A tryptophan on one helix of a viral DNA (cytosine-5-)-methyltransferase marked the site for this 85-residue minibinder, with nonpolar side chains nearby and a glutamate in the loop just beyond. Every structure and binding outcome here came from computer prediction, and none was measured.

The target: MKILDLYSGLGGASEAFVEAGHDVVRIDNNPALCDVPHTRIADSSFAYNFIAHEKFDLIWASPPCLEFSNGFHAPKPTAVREGRDFTPDINDLTKAMNIIAWLEPKYWIIENVVGAIKDFEPYLGEPNQIIGSFVLWGKFPQLIVPRDWVHTKTSQDPGSNDPLRSNKRAKIPIEISTATMKAISTPTLGDYL

The starting binder: GKYLKLFQEVADEAKGLSPMEFLNKMEKAFIEQGSENEEVQEDAGMVILERFKEMKVTPKEMDELFKDKPKLQIAFPKGFRASSR

A model of the two together, with the target as the first chain:
Amino acid sequence: MKILDLYSGLGGASEAFVEAGHDVVRIDNNPALCDVPHTRIADSSFAYNFIAHEKFDLIWASPPCLEFSNGFHAPKPTAVREGRDFTPDINDLTKAMNIIAWLEPKYWIIENVVGAIKDFEPYLGEPNQIIGSFVLWGKFPQLIVPRDWVHTKTSQDPGSNDPLRSNKRAKIPIEISTATMKAISTPTLGDYL
Amino acid sequence: GKYLKLFQEVADEAKGLSPMEFLNKMEKAFIEQGSENEEVQEDAGMVILERFKEMKVTPKEMDELFKDKPKLQIAFPKGFRASSR
């Protein structure tokens, strides 16, 4: 299979596909990610230059979640406590949707946090699936994770200067990547119509 | 749906125009039909997608074209989701 991973971070969403020997392209604009395998450092709008002739089985996009987060120190709850207006920047979502619309993948997934549901609703409607704190919209068969699976977030120092802090906090767990690979590898009724 | 012919006619009248001029004409018709109506959003989005493919408008150009058109930016993904069936 051929997989495009937009806003790929540390590559969690596509890791099961890499391990299984599938063709994976990862795109992120953070230069600190240059050593993550299969990663091209670019803005998502320029990803077209690398992939325009390619047909993808899956496009996964995890737009940055910070402005949508309900975490106590995140920008949105902070603005509410301080009596300020806050409008999250939706551009990373709309860039991903423009790429998906142009490339017409067989399957696509947009992932974000619970706090993004209301902000994404005008564009994507209701979520298709929610797995723990991971909210999924798109065109994909329902993902099946292990029955007793519980995601344990990586502990992070709030005062850290780590340029990858947000990426480590947001890393898609291998169980979700594996469930995605299993779901899209199974033929559907639509495949025979 | 029921608005496809209307938006197709607008797109046909805009043949030979630039992508921005085409999108301005589509926006005008979209607002007149009711930009908050989901079926109008889907049908406008589908016609815009088809025309942009014919014009070879890239995702980067789409980002620039939609910058000042937030209502069409909402409609375009809905058109794609509807057209996938």

In the starting model, the binder's helix 4 set P59 and M62 against that tryptophan, W102. Helix 3 reached the target's E104, and helix 5 lay along the target's A101, W108 and P122. This design was the first baseline, and each mutant was built on the baseline of the moment and compared with it.

The first mutant combined V57W and I74Y, and ranked far worse. The binder's V57, in a loop, had only grazed the target's W102, while I74 on helix 5 had rested against the target's P122 and Y123. The mutant had no reliable placement on the target. Either larger ring might have crowded the interface.

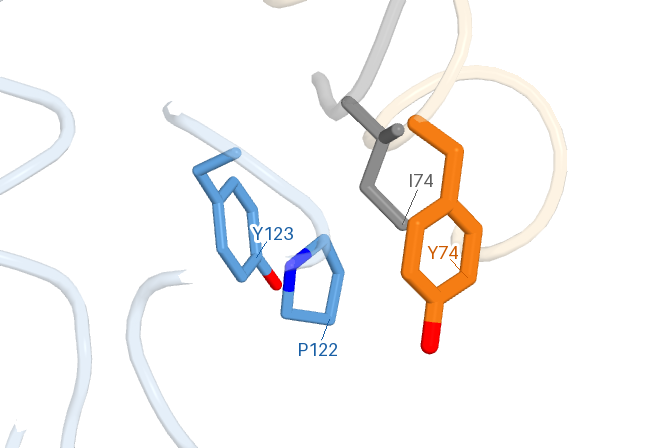
I74Y beside the target's P122 and Y123, with the old side chain in gray, the new one in orange and target residues in blue. The close-ups each come from a single predicted structure, whose polar contacts are dashed; the text goes by what most predictions agree on, which may be fewer bonds.

P59L with M62T made a much poorer predicted binder. On helix 4, P59 had nestled among the target's Y48, N98, I99 and W102, and M62 had leaned on N98 and W102. No dependable pose remained. Losing proline's compact ring or methionine's reach could each have spoiled the fit.

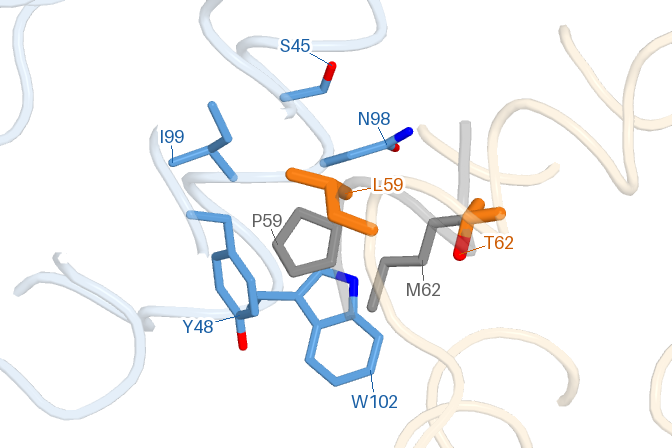
P59L and M62T with the target's Y48, N98, I99 and W102.

F66M, also on helix 4, ranked far worse and left the binding mode uncertain. The binder's F66 had merely brushed the target's N98, which hardly explains the result. Perhaps its ring supported the binder's own fold.

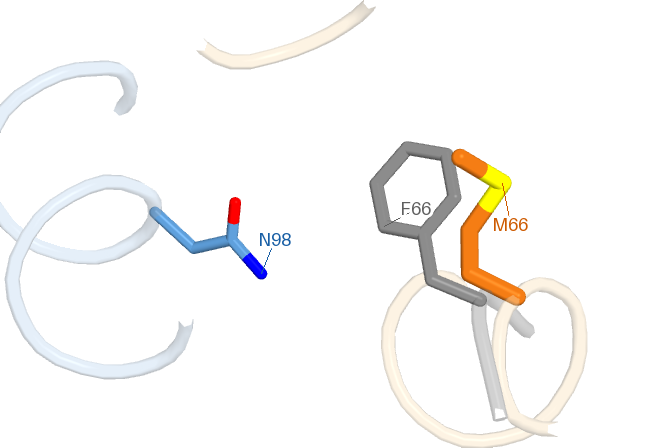
F66M near the target's N98.

With K53N on helix 3, the design was a far poorer predicted binder. The lysine had lain against the target's E104 and formed a salt bridge with it. Asparagine is shorter and neutral, so losing that charge pair plausibly explains why the mutant found no settled pose.

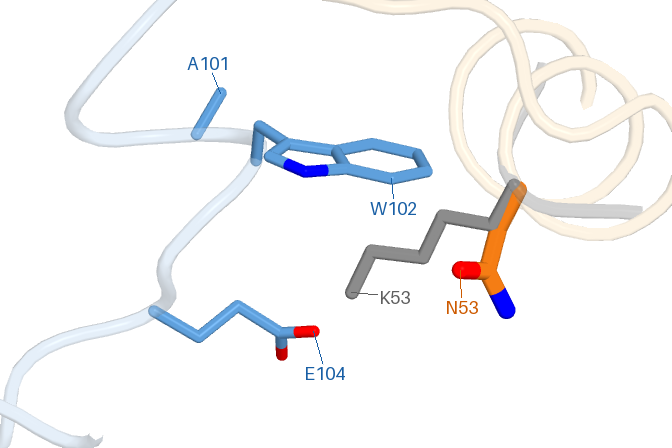
K53N laid onto the baseline's pose, with the target's A101, W102 and E104.

I74L ranked worse. The binder's isoleucine had sat against the target's P122 and Y123, and with leucine the complex could not be placed confidently. The two side chains are equally large but branch differently, suggesting that shape mattered here as well as greasiness.

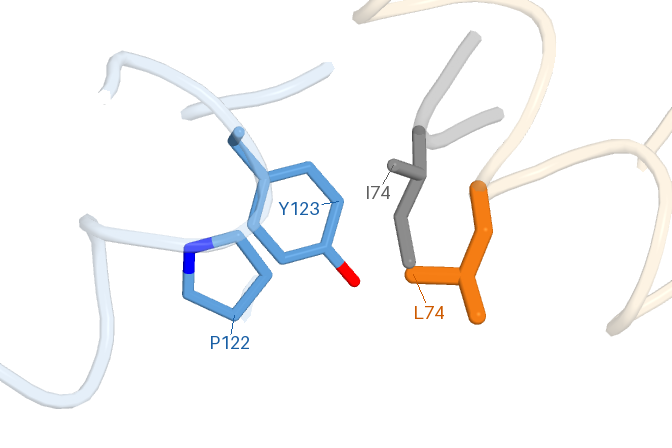
I74L next to the target's P122 and Y123.

Q73M and R81H, both on helix 5, together ranked far worse. The binder's Q73 had touched the target's T94, while R81 had lain on W108 and hydrogen-bonded to the backbone of L124. With no trustworthy pose to inspect, the loss could not be assigned to either mutation.

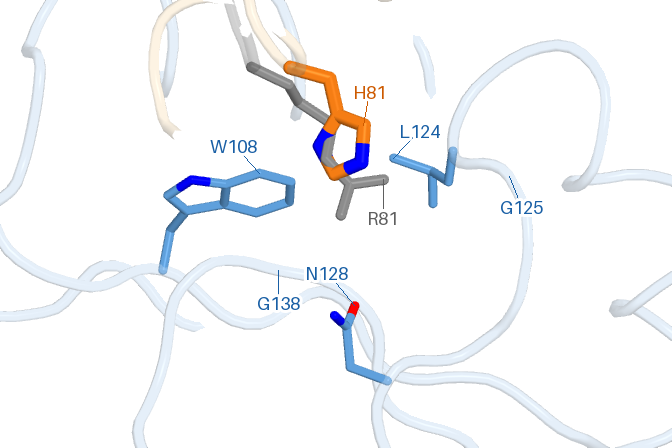
R81H with the target's W108 and L124.

K53R and F80Y gave a far better predicted binder. The binder's R53 kept the contact and salt bridge with the target's E104 and added a hydrogen bond to the backbone of A101, as arginine's broad, donor-rich tip allows. On helix 5, Y80 covered the target's I100, A101 and W108, just as phenylalanine had. The binder's K60 also gained contact with the target's Y48. The new hydrogen bond is a tempting explanation, but neither mutation was tested alone. Both entered the baseline.

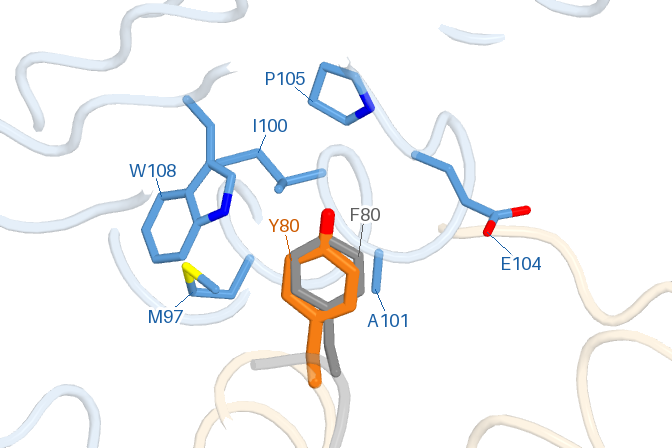
F80Y among the target's I100, A101 and W108.

Pairing L49V with D63S produced a mutant that ranked far worse and had no clear docking position. The binder's L49, on helix 3, had been only lightly in touch with the target's A101, while D63 on helix 4 had hydrogen-bonded to N98. Serine may have been too short to keep that bond, though the valine could also have contributed.

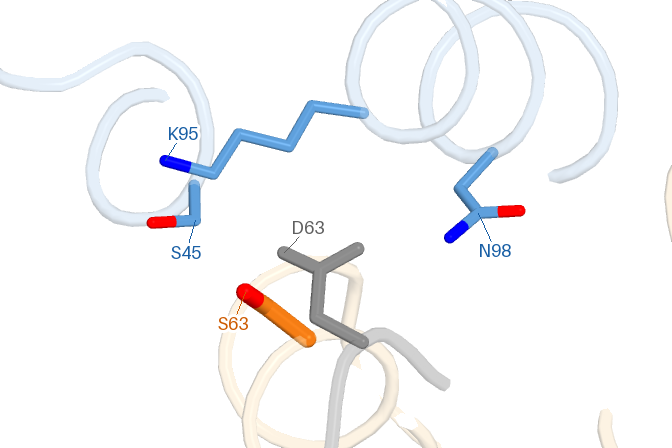
D63S near the target's K95 and N98.

Q73R with Y80W was a much poorer predicted binder. The binder's Q73 had skimmed the target's N91, T94 and Y123, whereas arginine hydrogen-bonded to N91 and T94. W80 kept the tyrosine's partners and reached the target's M97 too. Elsewhere, however, the binder's M62, F76 and P77 lost the target's W102, N98 and Y123, respectively. The larger side chains may have bought local contacts at the expense of the wider fit.

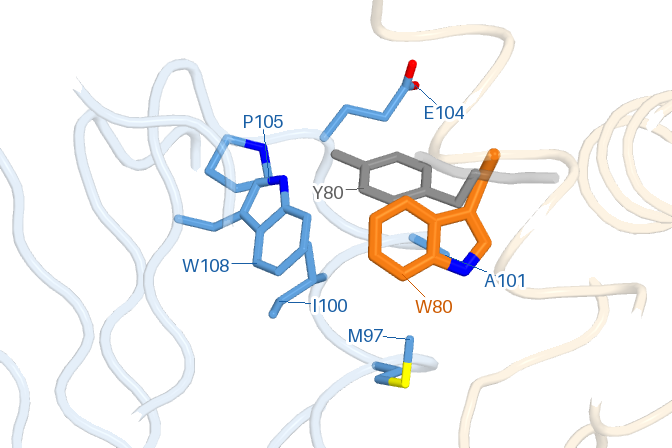
Y80W with the target's M97, I100, A101 and W108.

F66S and R81S ranked far worse as a pair, with no convincing pose. The binder's F66 had still made only glancing contact with the target's N98. R81 had rested on the target's W108 and L124, hydrogen-bonding to N128 and the L124 backbone. Serine removed most of the bulk at both positions, and either loss could have mattered.

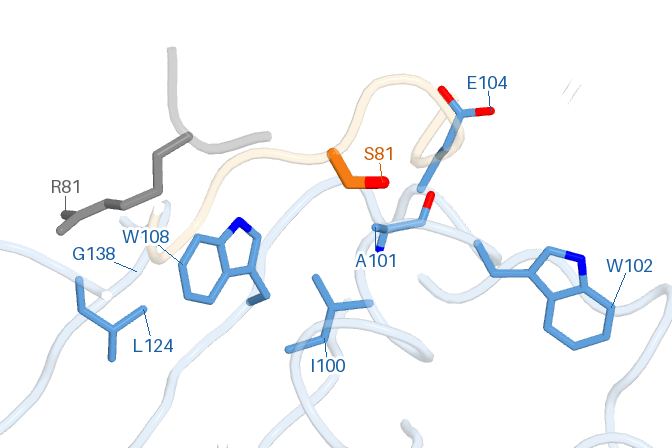
R81S laid onto the baseline's pose, with the target's W108 and L124.

K15L, in a binder loop, made a far poorer predicted binder. Neither lysine nor leucine kept steady contact with the target, so the interface offers no explanation.

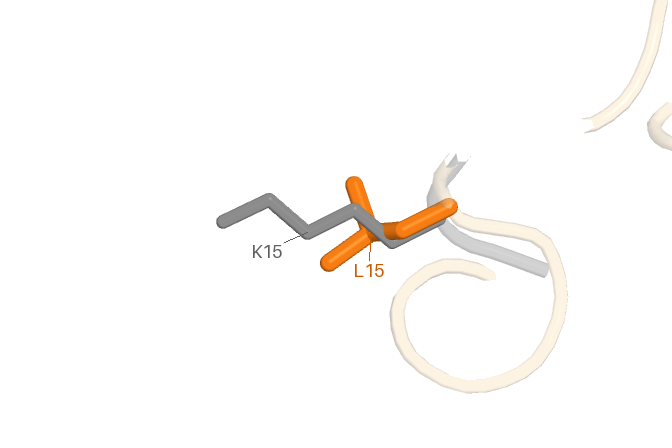
K15L, with no target residue close enough to be drawn.

The mutant carrying R53Q and I74L ranked far worse, and its placement was unresolved. The binder's R53 had engaged the target's E104 and A101 backbone, and I74 had met P122 and Y123. Glutamine cannot form a salt bridge, but I74L had already hurt the earlier baseline alone, so the loss may have been shared.

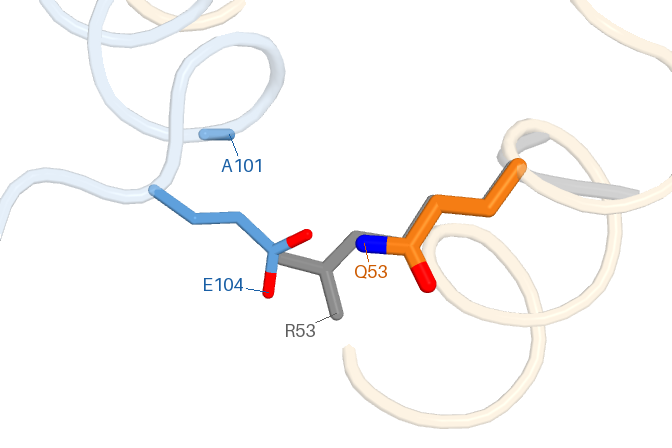
R53Q laid onto the baseline's pose, with the target's A101 and E104.

R81I ranked better. Isoleucine gave up the arginine's hydrogen bonds to the target's N128 and L124 backbone, yet stayed against W108 and L124. This suggests that nonpolar contact was what counted at this spot, and that a branched hydrocarbon supplied it without the cost of partly burying a charge. R81I joined K53R and F80Y in the baseline.

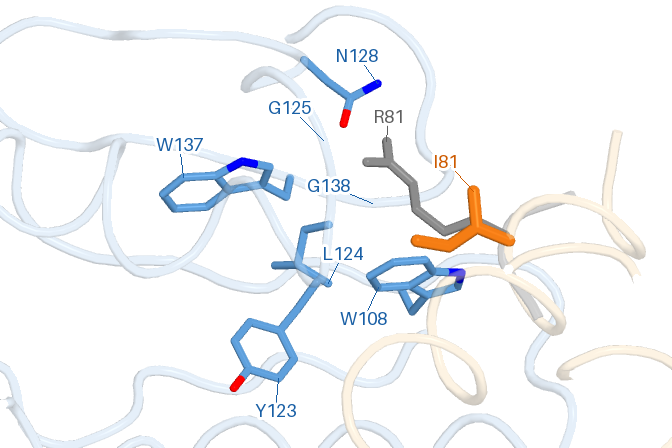
R81I with the target's W108, L124 and N128.

K60H, on helix 4, was a much poorer predicted binder. Lysine had lain along the target's Y48, while histidine touched S45 instead. The binder's L49 gained contact with the target's A101 and W102, and R53 with W102, but P59, M62 and D63 all lost the target's N98. The lysine's long chain may have helped keep helix 4 seated.

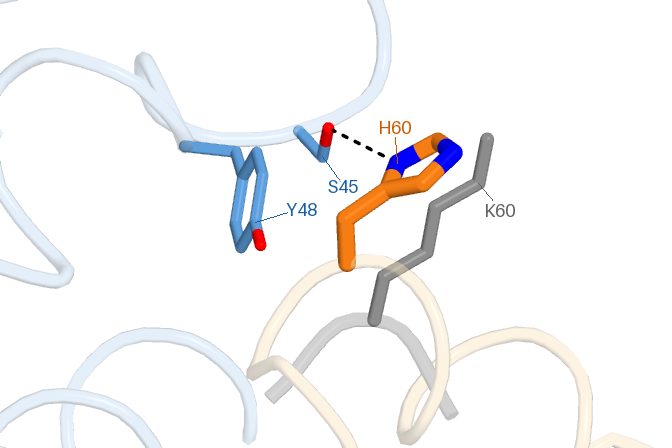
K60H beside the target's S45 and Y48.

R53Y ranked far worse. Tyrosine met the target's W102 in place of arginine's links to E104 and the A101 backbone, and the binder shifted. Its L49, K78 and Y80 found new contacts with the target's A101, P122 backbone and E104, respectively, while T58 left Y48 and P59 left N98 and I99. As with asparagine and glutamine, the missing positive charge is a likely factor.

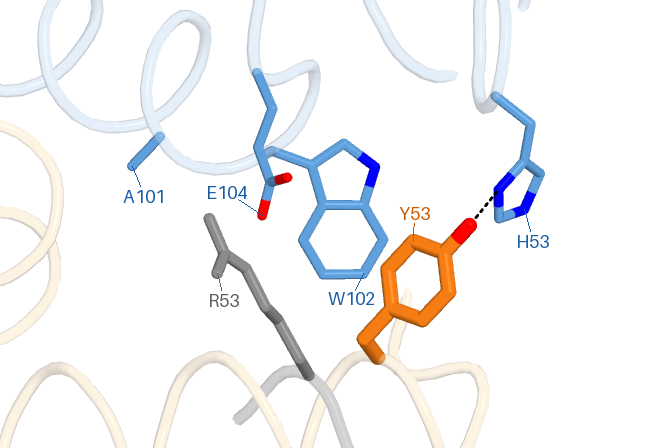
R53Y with the target's A101, W102 and E104.

The best design overall carried K53R, F80Y and R81I. It ranked far better than the start, and its interface was predicted with confidence.

The final binder: GKYLKLFQEVADEAKGLSPMEFLNKMEKAFIEQGSENEEVQEDAGMVILERFREMKVTPKEMDELFKDKPKLQIAFPKGYIASSR

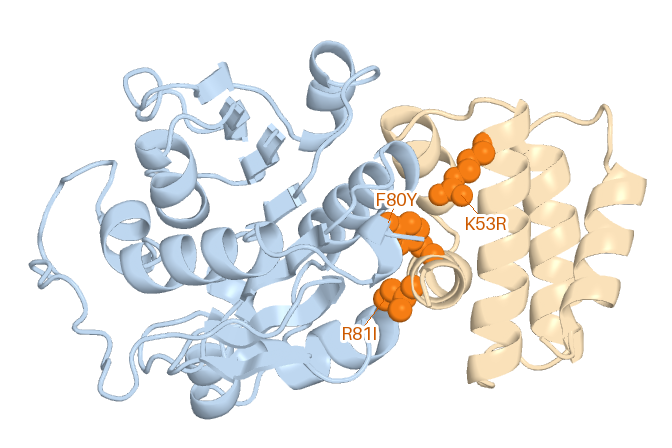
The final complex, with the target in pale blue, the binder in pale orange and side chains that differ from the start as orange spheres.

For this target, the predictions favored a long, positive side chain at binder position 53, with arginine reaching both the target's E104 and its A101 backbone. On helix 4, they favored keeping P59 against the target's Y48, N98, I99 and W102, K60 along Y48, and M62 and D63 at N98, although only K60 was probed alone. On helix 5, they favored isoleucine at 74 against the target's P122 and Y123, a single aromatic ring at 80 over I100, A101 and W108, and isoleucine at 81 against W108 and L124.

The predictions argued against neutral residues at binder position 53, histidine at 60, leucine at 74, and enlarging 73 and 80 together. They also counseled keeping the binder's F66 and K15, despite little or no target contact, and distrusting new contacts that came at the price of the existing fit around the target's N98.